# Designing a minibinder for a DUF4365 protein

The target is a DUF4365 domain-containing protein from Microbacteriaceae.

Target sequence: MTSSTRLPAAPQLDLSSEKGRYGVTYLDALVTASGYDMSETRPGADLLASDMTVTFPEGAVRIQVKTTSRYALAATNERLTYTAKQHWVDGWSVAMCPVYFVVVVVPDVSDWVEHAIDGTRMVDTAAFWSRVDPTSFSPQNMAVAALRSQRVDAAALLQWQQDLIDGYSA

Starting binder sequence: MSELDLDILENYKDGQKELEELKEQGYTVKEVAQLLRDKGFNVIVSEALPDEFEGENVYILEVSPKDKPDDIFSFVLKD

The predicted pose of the binder on its target:
């Protein structure tokens, strides 16, 4: 196993898959640290746009997770924007619970984890979110964005929980 | 190049084509956004999250009339 082009030119996972798994792992750590559970939404037919479920005592919310290394954490652009696929919007429109779009910003893959003598760190990583309003999409506007002003942290999880509770109260 | 078609937002399919034609003529995404602003639109320019295998800069323009800021058209352009 001695090919000069095998590493790093042939990674064991493609970059997008590795990045996506890392972003979900980061969120799972945050959710777990707050005392809640996160699980992968099992795809039945790839028609639902939700990737993950966050479970509170009152029920669950769904999140669509995208992970990127293209944005800098220090950047000032408020919106981290993606073009939603029609299948995502269709799934969001029939969801019976709150749905959020979440963008995890990570450094390049070689810099994700620092093993310092005083502990291991997930470096330079943060997540941002927005609540999905399925009625806001049209053939003319398929943009969905997370907001830098809305950091995924303990306060965000409390807000998601409150949104769920509010949806039960008519 | 000459002026943008003023009814570009009434036909999203043709609007995307017209903006892509400006790109083909050598306008940057920033210049296209400014042309739209000069025509009386609000324009927010965002670098779109790339999918895998894209080595290009991809942008989303969120365009609305100034008097109808909730009437948003989005376009995808590459530099």
């Amino acid at each position: 196993m001695t090919s000069s082009t095998r590493l790093p030119a042939a990674p064991q996972l493609d970059l997008s898959s590795e990045k996506g798994r890392y972003g979900v792992t980061y969120l799972d750590a945050l959710v777990t640290a707050s005392g809640y559970d996160m699980s992968e939404t099992r795809p039945g037919a790839d028609l639902l746009a939700s990737d993950m479920t966050v479970t509170f005592p009152e029920g669950a919310v769904r999140i669509q997770v995208k992970t990127t290394s293209r944005y800098a954490l220090a950047a000032t652009n408020e919106r981290l924007t993606y073009t939603a696929k029609q299948h995502w919007v269709d799934g969001w429109s029939v969801a019976m619970c709150p749905v959020y779009f979440v963008v995890v910003v990570v450094p390049d893959v070689s810099d994700w984890v620092e093993h310092a003598i005083d502990g291991t760190r997930m470096v330079d990583t943060a997540a941002f979110w927005s609540r999905v309003d399925p009625t806001s999409f049209s053939p003319q506007n398929m943009a969905v964005a997370a907001l830098r002003s809305q950091r995924v942290d303990a306060a965000a999880l409390l807000q998601w929980q409150q949104d769920l509770i509010d949806g039960y109260s008519a | 190049m000459s002026e943008l078609d003023l009814d570009i937002l009434e036909n999203y399919k043709d609007g995307q084509k017209e903006l892509e034609e400006l790109k083909e003529q050598g306008y940057t995404v920033k210049e296209v956004a400014q042309l739209l602003r000069d025509k009386g639109f609000n324009v927010i320019v965002s670098e779109a999250l790339p999918d895998e295998f894209e080595g290009e800069n991809v942008y989303i323009l969120e365009v609305s009339p100034k008097d109808k800021p909730d009437d948003i058209f989005s376009f995808v352009l590459k530099d």

Every structure and binding effect described here is predicted by computation rather than measured.

## Design 1

On neighbouring binder strands, I44 grazes target R79 and V76 grazes target T83. What does I44H/V76L do?

Prediction: The design is predicted to bind worse, so the starting binder remains the parent sequence. No reliable bound arrangement emerges. Both mutations remove β-branched side chains, which may have supported the strands.

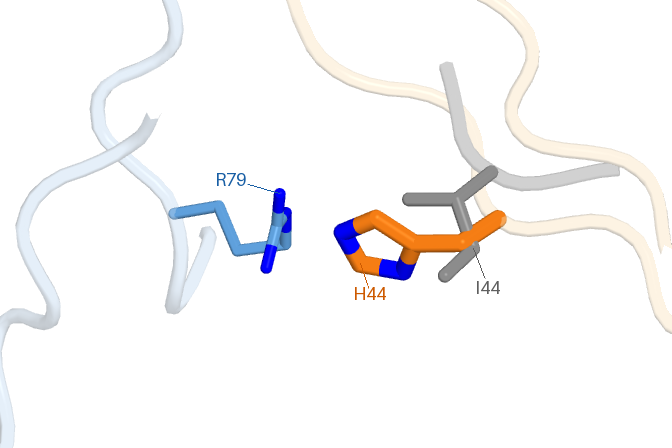
I44H near target R79, with the old side chain gray, the new one orange and target residues blue. These views use one predicted model apiece and draw its polar contacts as dashes; a bond that most other predictions lack is treated as absent in the text.

## Design 2

In the binder's third strand, F73 rests against target Q140. Binder S74 pairs backbones with Q140 and hydrogen-bonds to target N141 and the M142 backbone. How does F73L/S74A fare?

Prediction: Worse binding is expected, and the parent sequence stays. The binder cannot be placed with confidence. Losing the serine hydroxyl could cost hydrogen bonds, though the two mutations are not tested separately.

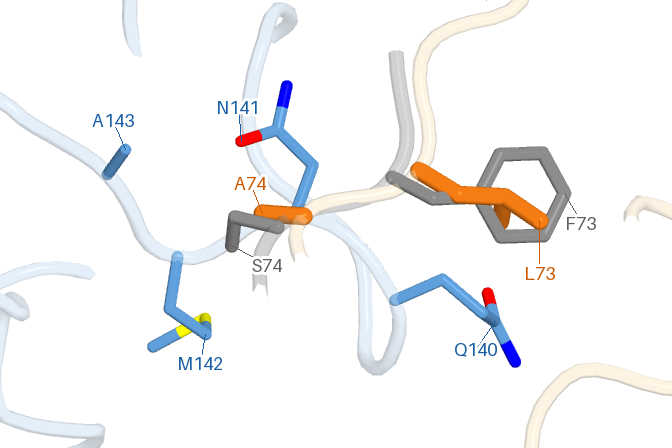
F73L/S74A beside target Q140, N141, M142 and A143.

## Design 3

S46, in the binder's first strand, hydrogen-bonds to target T81. What follows from S46T?

Prediction: This variant is predicted to bind worse and is dropped. Its position on the target is uncertain. Threonine keeps a hydroxyl, so its extra methyl group may crowd the site or turn that hydroxyl away.

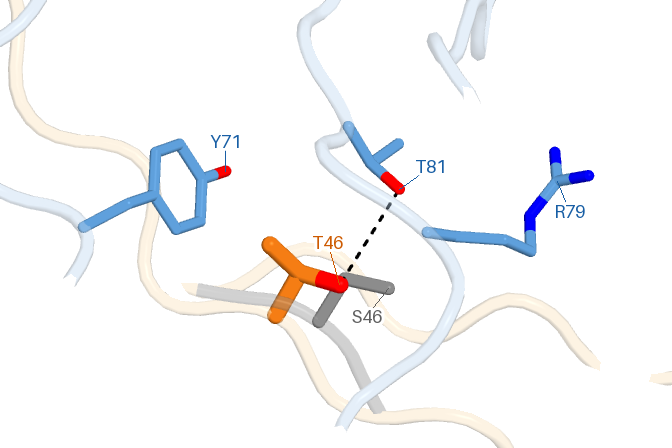
S46T among target Y71, R79 and T81.

## Design 4

Binder P50 lies against target R70, in the loop after the first strand. How does P50D compare with the parent sequence?

Prediction: It is predicted to bind far better and becomes the parent sequence. D50 contacts target Y82 and T83 and hydrogen-bonds to the T83 backbone. Binder A48, L49 and D50 all gain backbone hydrogen bonds to target R70, while the binder gives up contacts with target T68 and Y71. Removing proline's ring probably lets the loop reshape around the arginine, with aspartate adding a polar anchor.

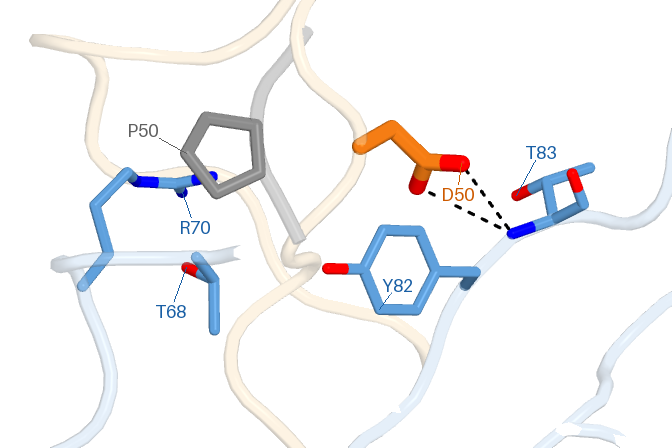
P50D with target T68, R70, Y82 and T83.

## Design 5

Two binder strand residues form salt bridges: E47 with target R70, and E62 with target R79. E62 also touches target A143. What is the effect of E47Y/E62W?

Prediction: Binding is predicted to be far worse, and neither mutation is kept. There is no trustworthy model of the complex. Lost charge pairing or the bulk of the new rings could be responsible.

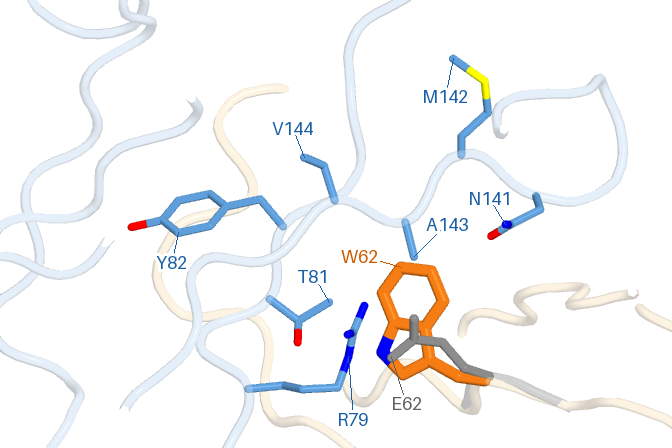
E62W laid onto the parent's pose, near target residues including R79, T81 and A143.

## Design 6

In the binder's loops, E54 forms a salt bridge with target K19 and touches R70, while I72 meets target N141. What happens with E54Y/I72Y?

Prediction: The parent sequence stays, as this pair is predicted to bind far worse. The tyrosines still touch R70 and N141, and binder L49 gains contact with target Y71, but the K19 salt bridge disappears. That loss may matter, although a poor fit at position 72 is also possible.

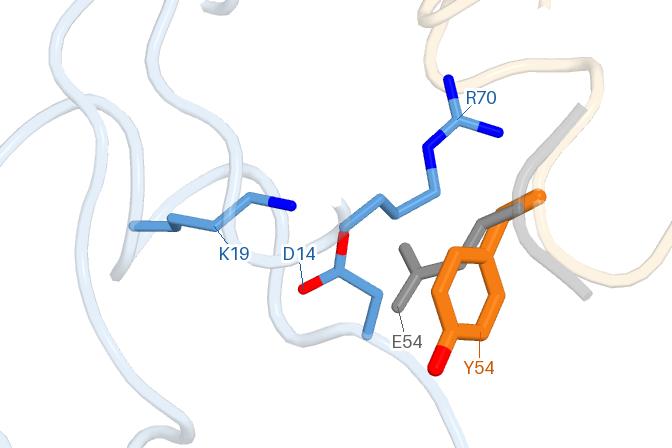
E54Y near target D14, K19 and R70.

## Design 7

Binder E47 ends the first strand and pairs with the charge of target R70, which binder loop residue F53 only brushes. How does E47P/F53Y fare?

Prediction: The design is predicted to bind better, and both mutations join P50D in the parent sequence. P47 gives up the salt bridge and lightly touches target N77 and T81. Y53 makes a backbone hydrogen bond to R70, and binder L49 regains target Y71. Proline may steady the loop's entrance, or tyrosine may improve its placement, so the credit cannot be assigned.

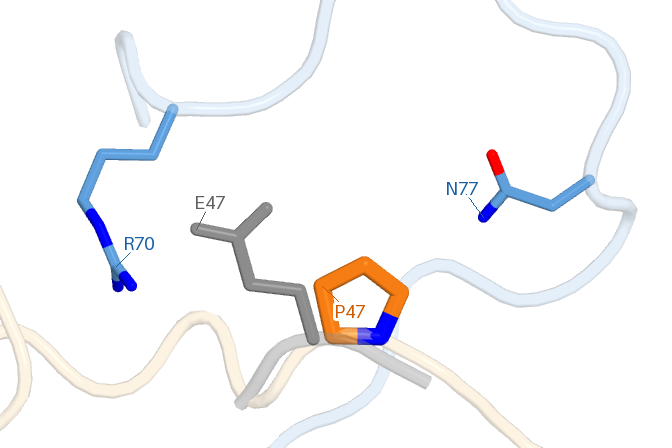
E47P with target R70 and N77.

## Design 8

Binder loop residue D51 just reaches target S16 and K19, and binder F73 lies against target Q140. What does D51E/F73N change?

Prediction: Predicted binding is about the same, so the parent sequence is retained. The longer E51 forms a salt bridge with K19 and touches target L48, while N73 still meets Q140. The new charge pair may gain too little to offset stripping away water and restraining flexible side chains.

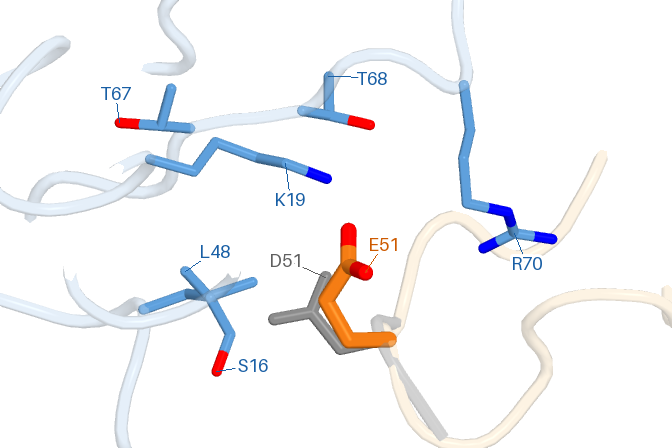
D51E among target S16, K19, L48, T67, T68 and R70.

## Design 9

In the binder loop, Y53 makes a backbone hydrogen bond to target R70. What comes of Y53V?

Prediction: The variant is predicted to bind far worse, and tyrosine stays. V53 makes no lasting target contact, and binder L49 and E54 also lose contacts with R70. Instead, binder P47 meets target Y71 and L49 meets target T68. An aromatic ring here probably supports a loop shape that the small, branched valine does not.

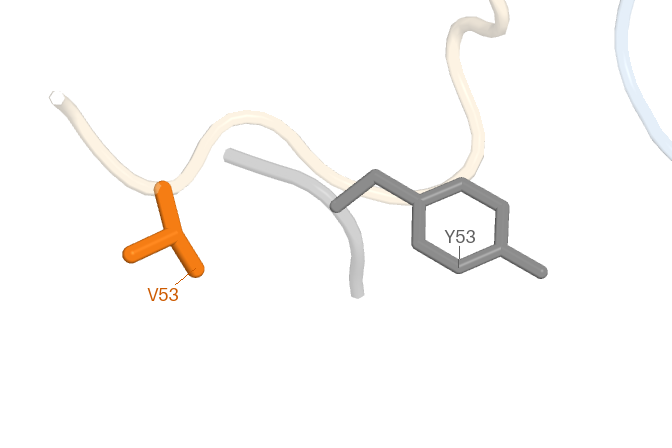
Y53V with the old binder laid onto the new pose and no target residue close enough to draw.

## Design 10

Binder loop residue E56 skims target R70, and binder F73 contacts target Q140. How does E56M/F73N compare?

Prediction: Little change in binding is expected, and the pair is not adopted. M56 also only skims R70, and N73 keeps the Q140 contact. Neither the charge at 56 nor the ring at 73 appears essential.

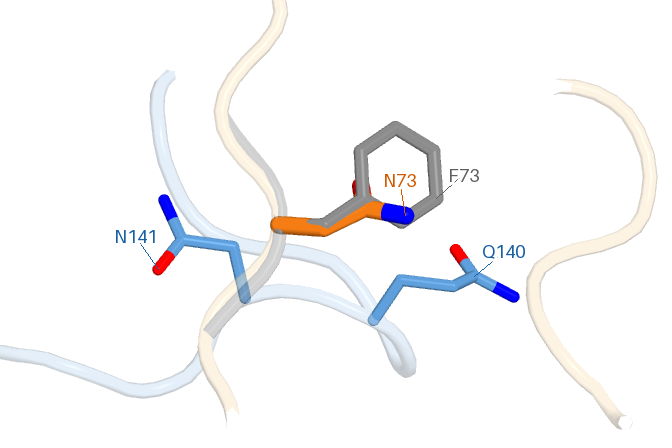
F73N beside target Q140 and N141.

## Design 11

Y12, in the binder's second helix, leans on target Q140, while binder S46 hydrogen-bonds to target T81. What does Y12F/S46F do?

Prediction: Far worse binding is predicted, leaving the parent sequence in place. No dependable pose is found. Both mutations remove a hydroxyl. Crowding at position 46 would agree with the S46T result, but Y12F may contribute.

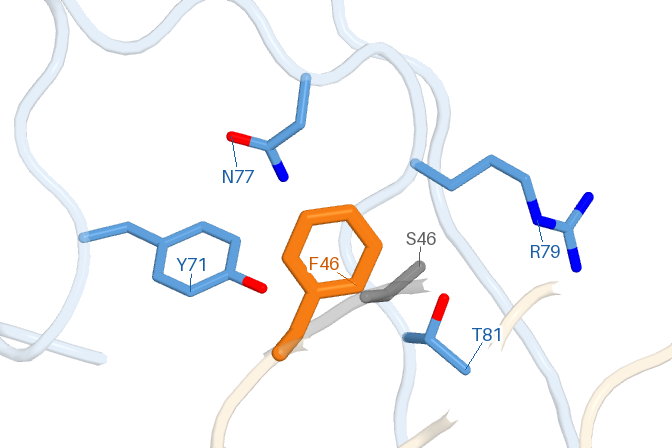
S46F among target Y71, N77, R79 and T81.

## Design 12

In the binder's loops, N11 has no stable target contact and D51 sits at the edge of target S16 and K19. What is the effect of N11D/D51E?

Prediction: The design is predicted to bind about as well as the parent sequence, which stays. D11 remains off the interface, and E51 again forms a salt bridge with K19. That bridge seems to add little.

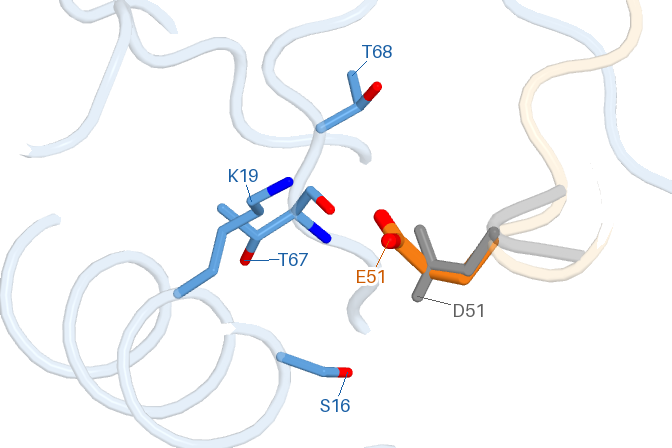
D51E near target S16, K19, T67 and T68.

## Design 13

Binder Y12 touches target Q140. Binder D50 hydrogen-bonds to target R70 and T83 and lies against Y82 and T83. What happens with Y12H/D50P?

Prediction: The pair is predicted to bind far worse and is discarded. H12 still touches Q140, but P50 only grazes target T68 and R70. Binder L49 and Y53 lose their hydrogen bonds to R70 as the loop shifts toward target T68 and Y71. Proline is the likelier cause, since design 4 isolates the reverse mutation.

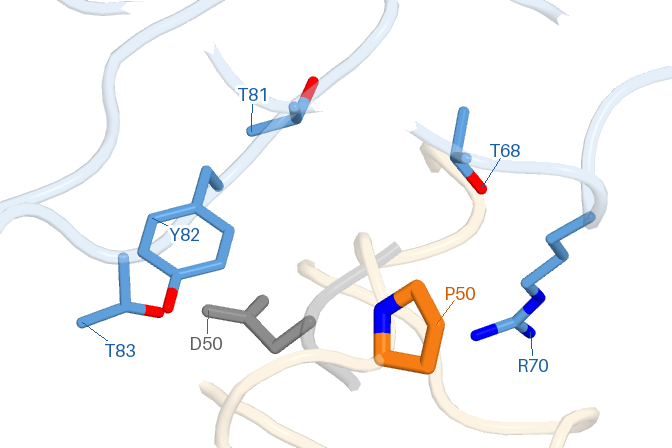
D50P with target T68, R70, T81, Y82 and T83.

## Design 14

Binder A48 and L49 make backbone hydrogen bonds to target R70. L49 also nestles among target R70, Y71, L80 and Y82 and pairs backbones with T81. How does A48I/L49F fare?

Prediction: Computed binding is far worse, so the parent sequence stands. I48 keeps its bond. F49 occupies much the same site but bonds to target T68 instead of R70. Binder D50 loses its hold on target R70 and T83, despite gains elsewhere, including binder D51 contacts with target K19 and T68. The added bulk probably displaces the loop.

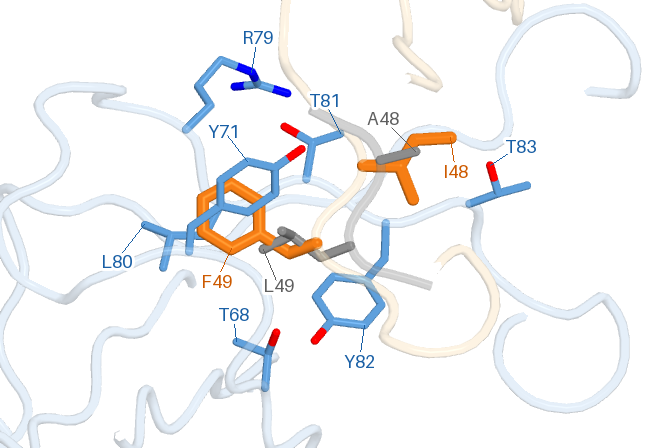
A48I/L49F near target residues including T68, Y71, L80 and Y82.

## Design 15

F73 contacts target Q140 from the binder's third strand. What does F73N do alone?

Prediction: Binding is predicted to be essentially unchanged, and F73 is kept. N73 only brushes target Q140 and N141, which suggests that the ring contributes little against this polar loop.

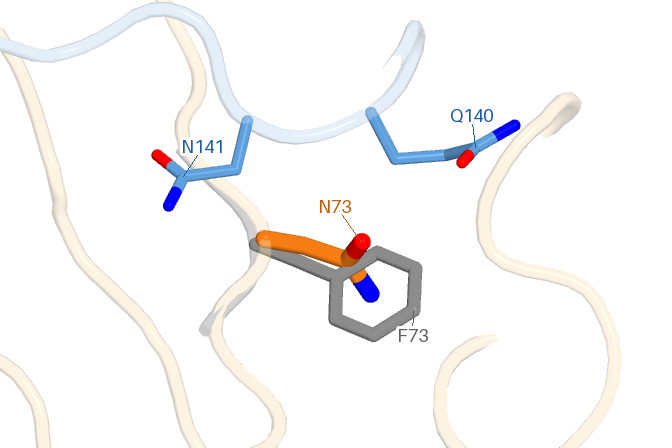
F73N with target Q140 and N141.

## Design 16

In the parent sequence, third-strand residue V76 has no persistent target contact. What follows from V76T?

Prediction: The design is predicted to bind about equally well and is not carried forward. T76 also stays clear of the target, and its similar branched shape probably preserves the strand.

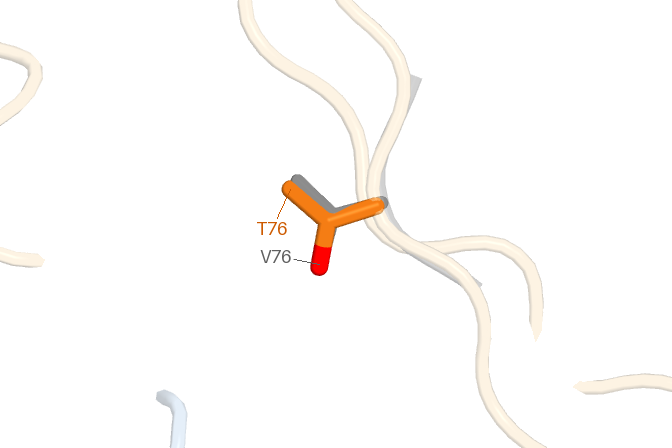
V76T, with no target residue near enough to draw.

## The resulting binder

The best overall is design 7, which carries E47P/P50D/F53Y and is predicted to bind far better than the starting binder, with a confidently modelled interface.

Final sequence: MSELDLDILENYKDGQKELEELKEQGYTVKEVAQLLRDKGFNVIVSPALDDEYEGENVYILEVSPKDKPDDIFSFVLKD

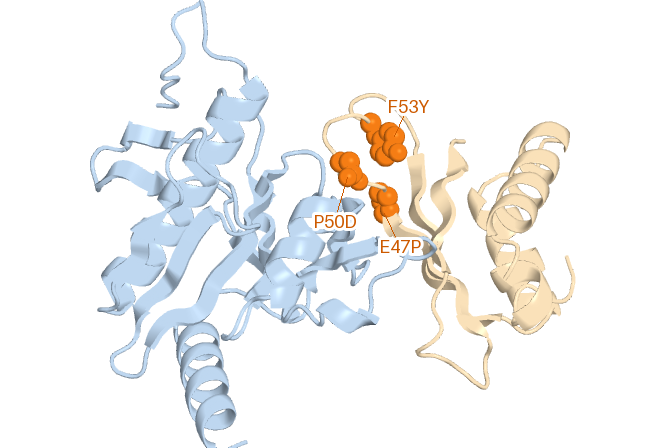
The final complex, with the target pale blue, the binder pale orange and the mutated side chains as orange spheres.

## What this target wants from a binder

The predictions favor a loop that holds target R70 through backbone hydrogen bonds from binder positions 48, 49, 50 and 53. The preferred version has a small alanine at 48, leucine at 49 against target Y71, L80 and Y82, and aspartate at 50 reaching target T83. Position 53 favors an aromatic residue, with tyrosine doing best in combination with proline at 47.

Around that loop, the favored binder keeps a small hydroxyl at S46 for target T81, hydrophobic I60 against target T81 and Y82, and acidic E62 opposite target R79. Binder Y12, I72 and S74 meet target Q140 and N141. Of these binder positions, only 46 is tested alone.

The predictions argue against proline at binder position 50, valine at 53 and larger side chains at 46. Paired bulky replacements at 48/49, 47/62 and 54/72 also fare poorly, as do I44H/V76L and F73L/S74A. N11D, D51E, E56M, F73N and V76T appear tolerated but bring no predicted gain, even where a new salt bridge forms.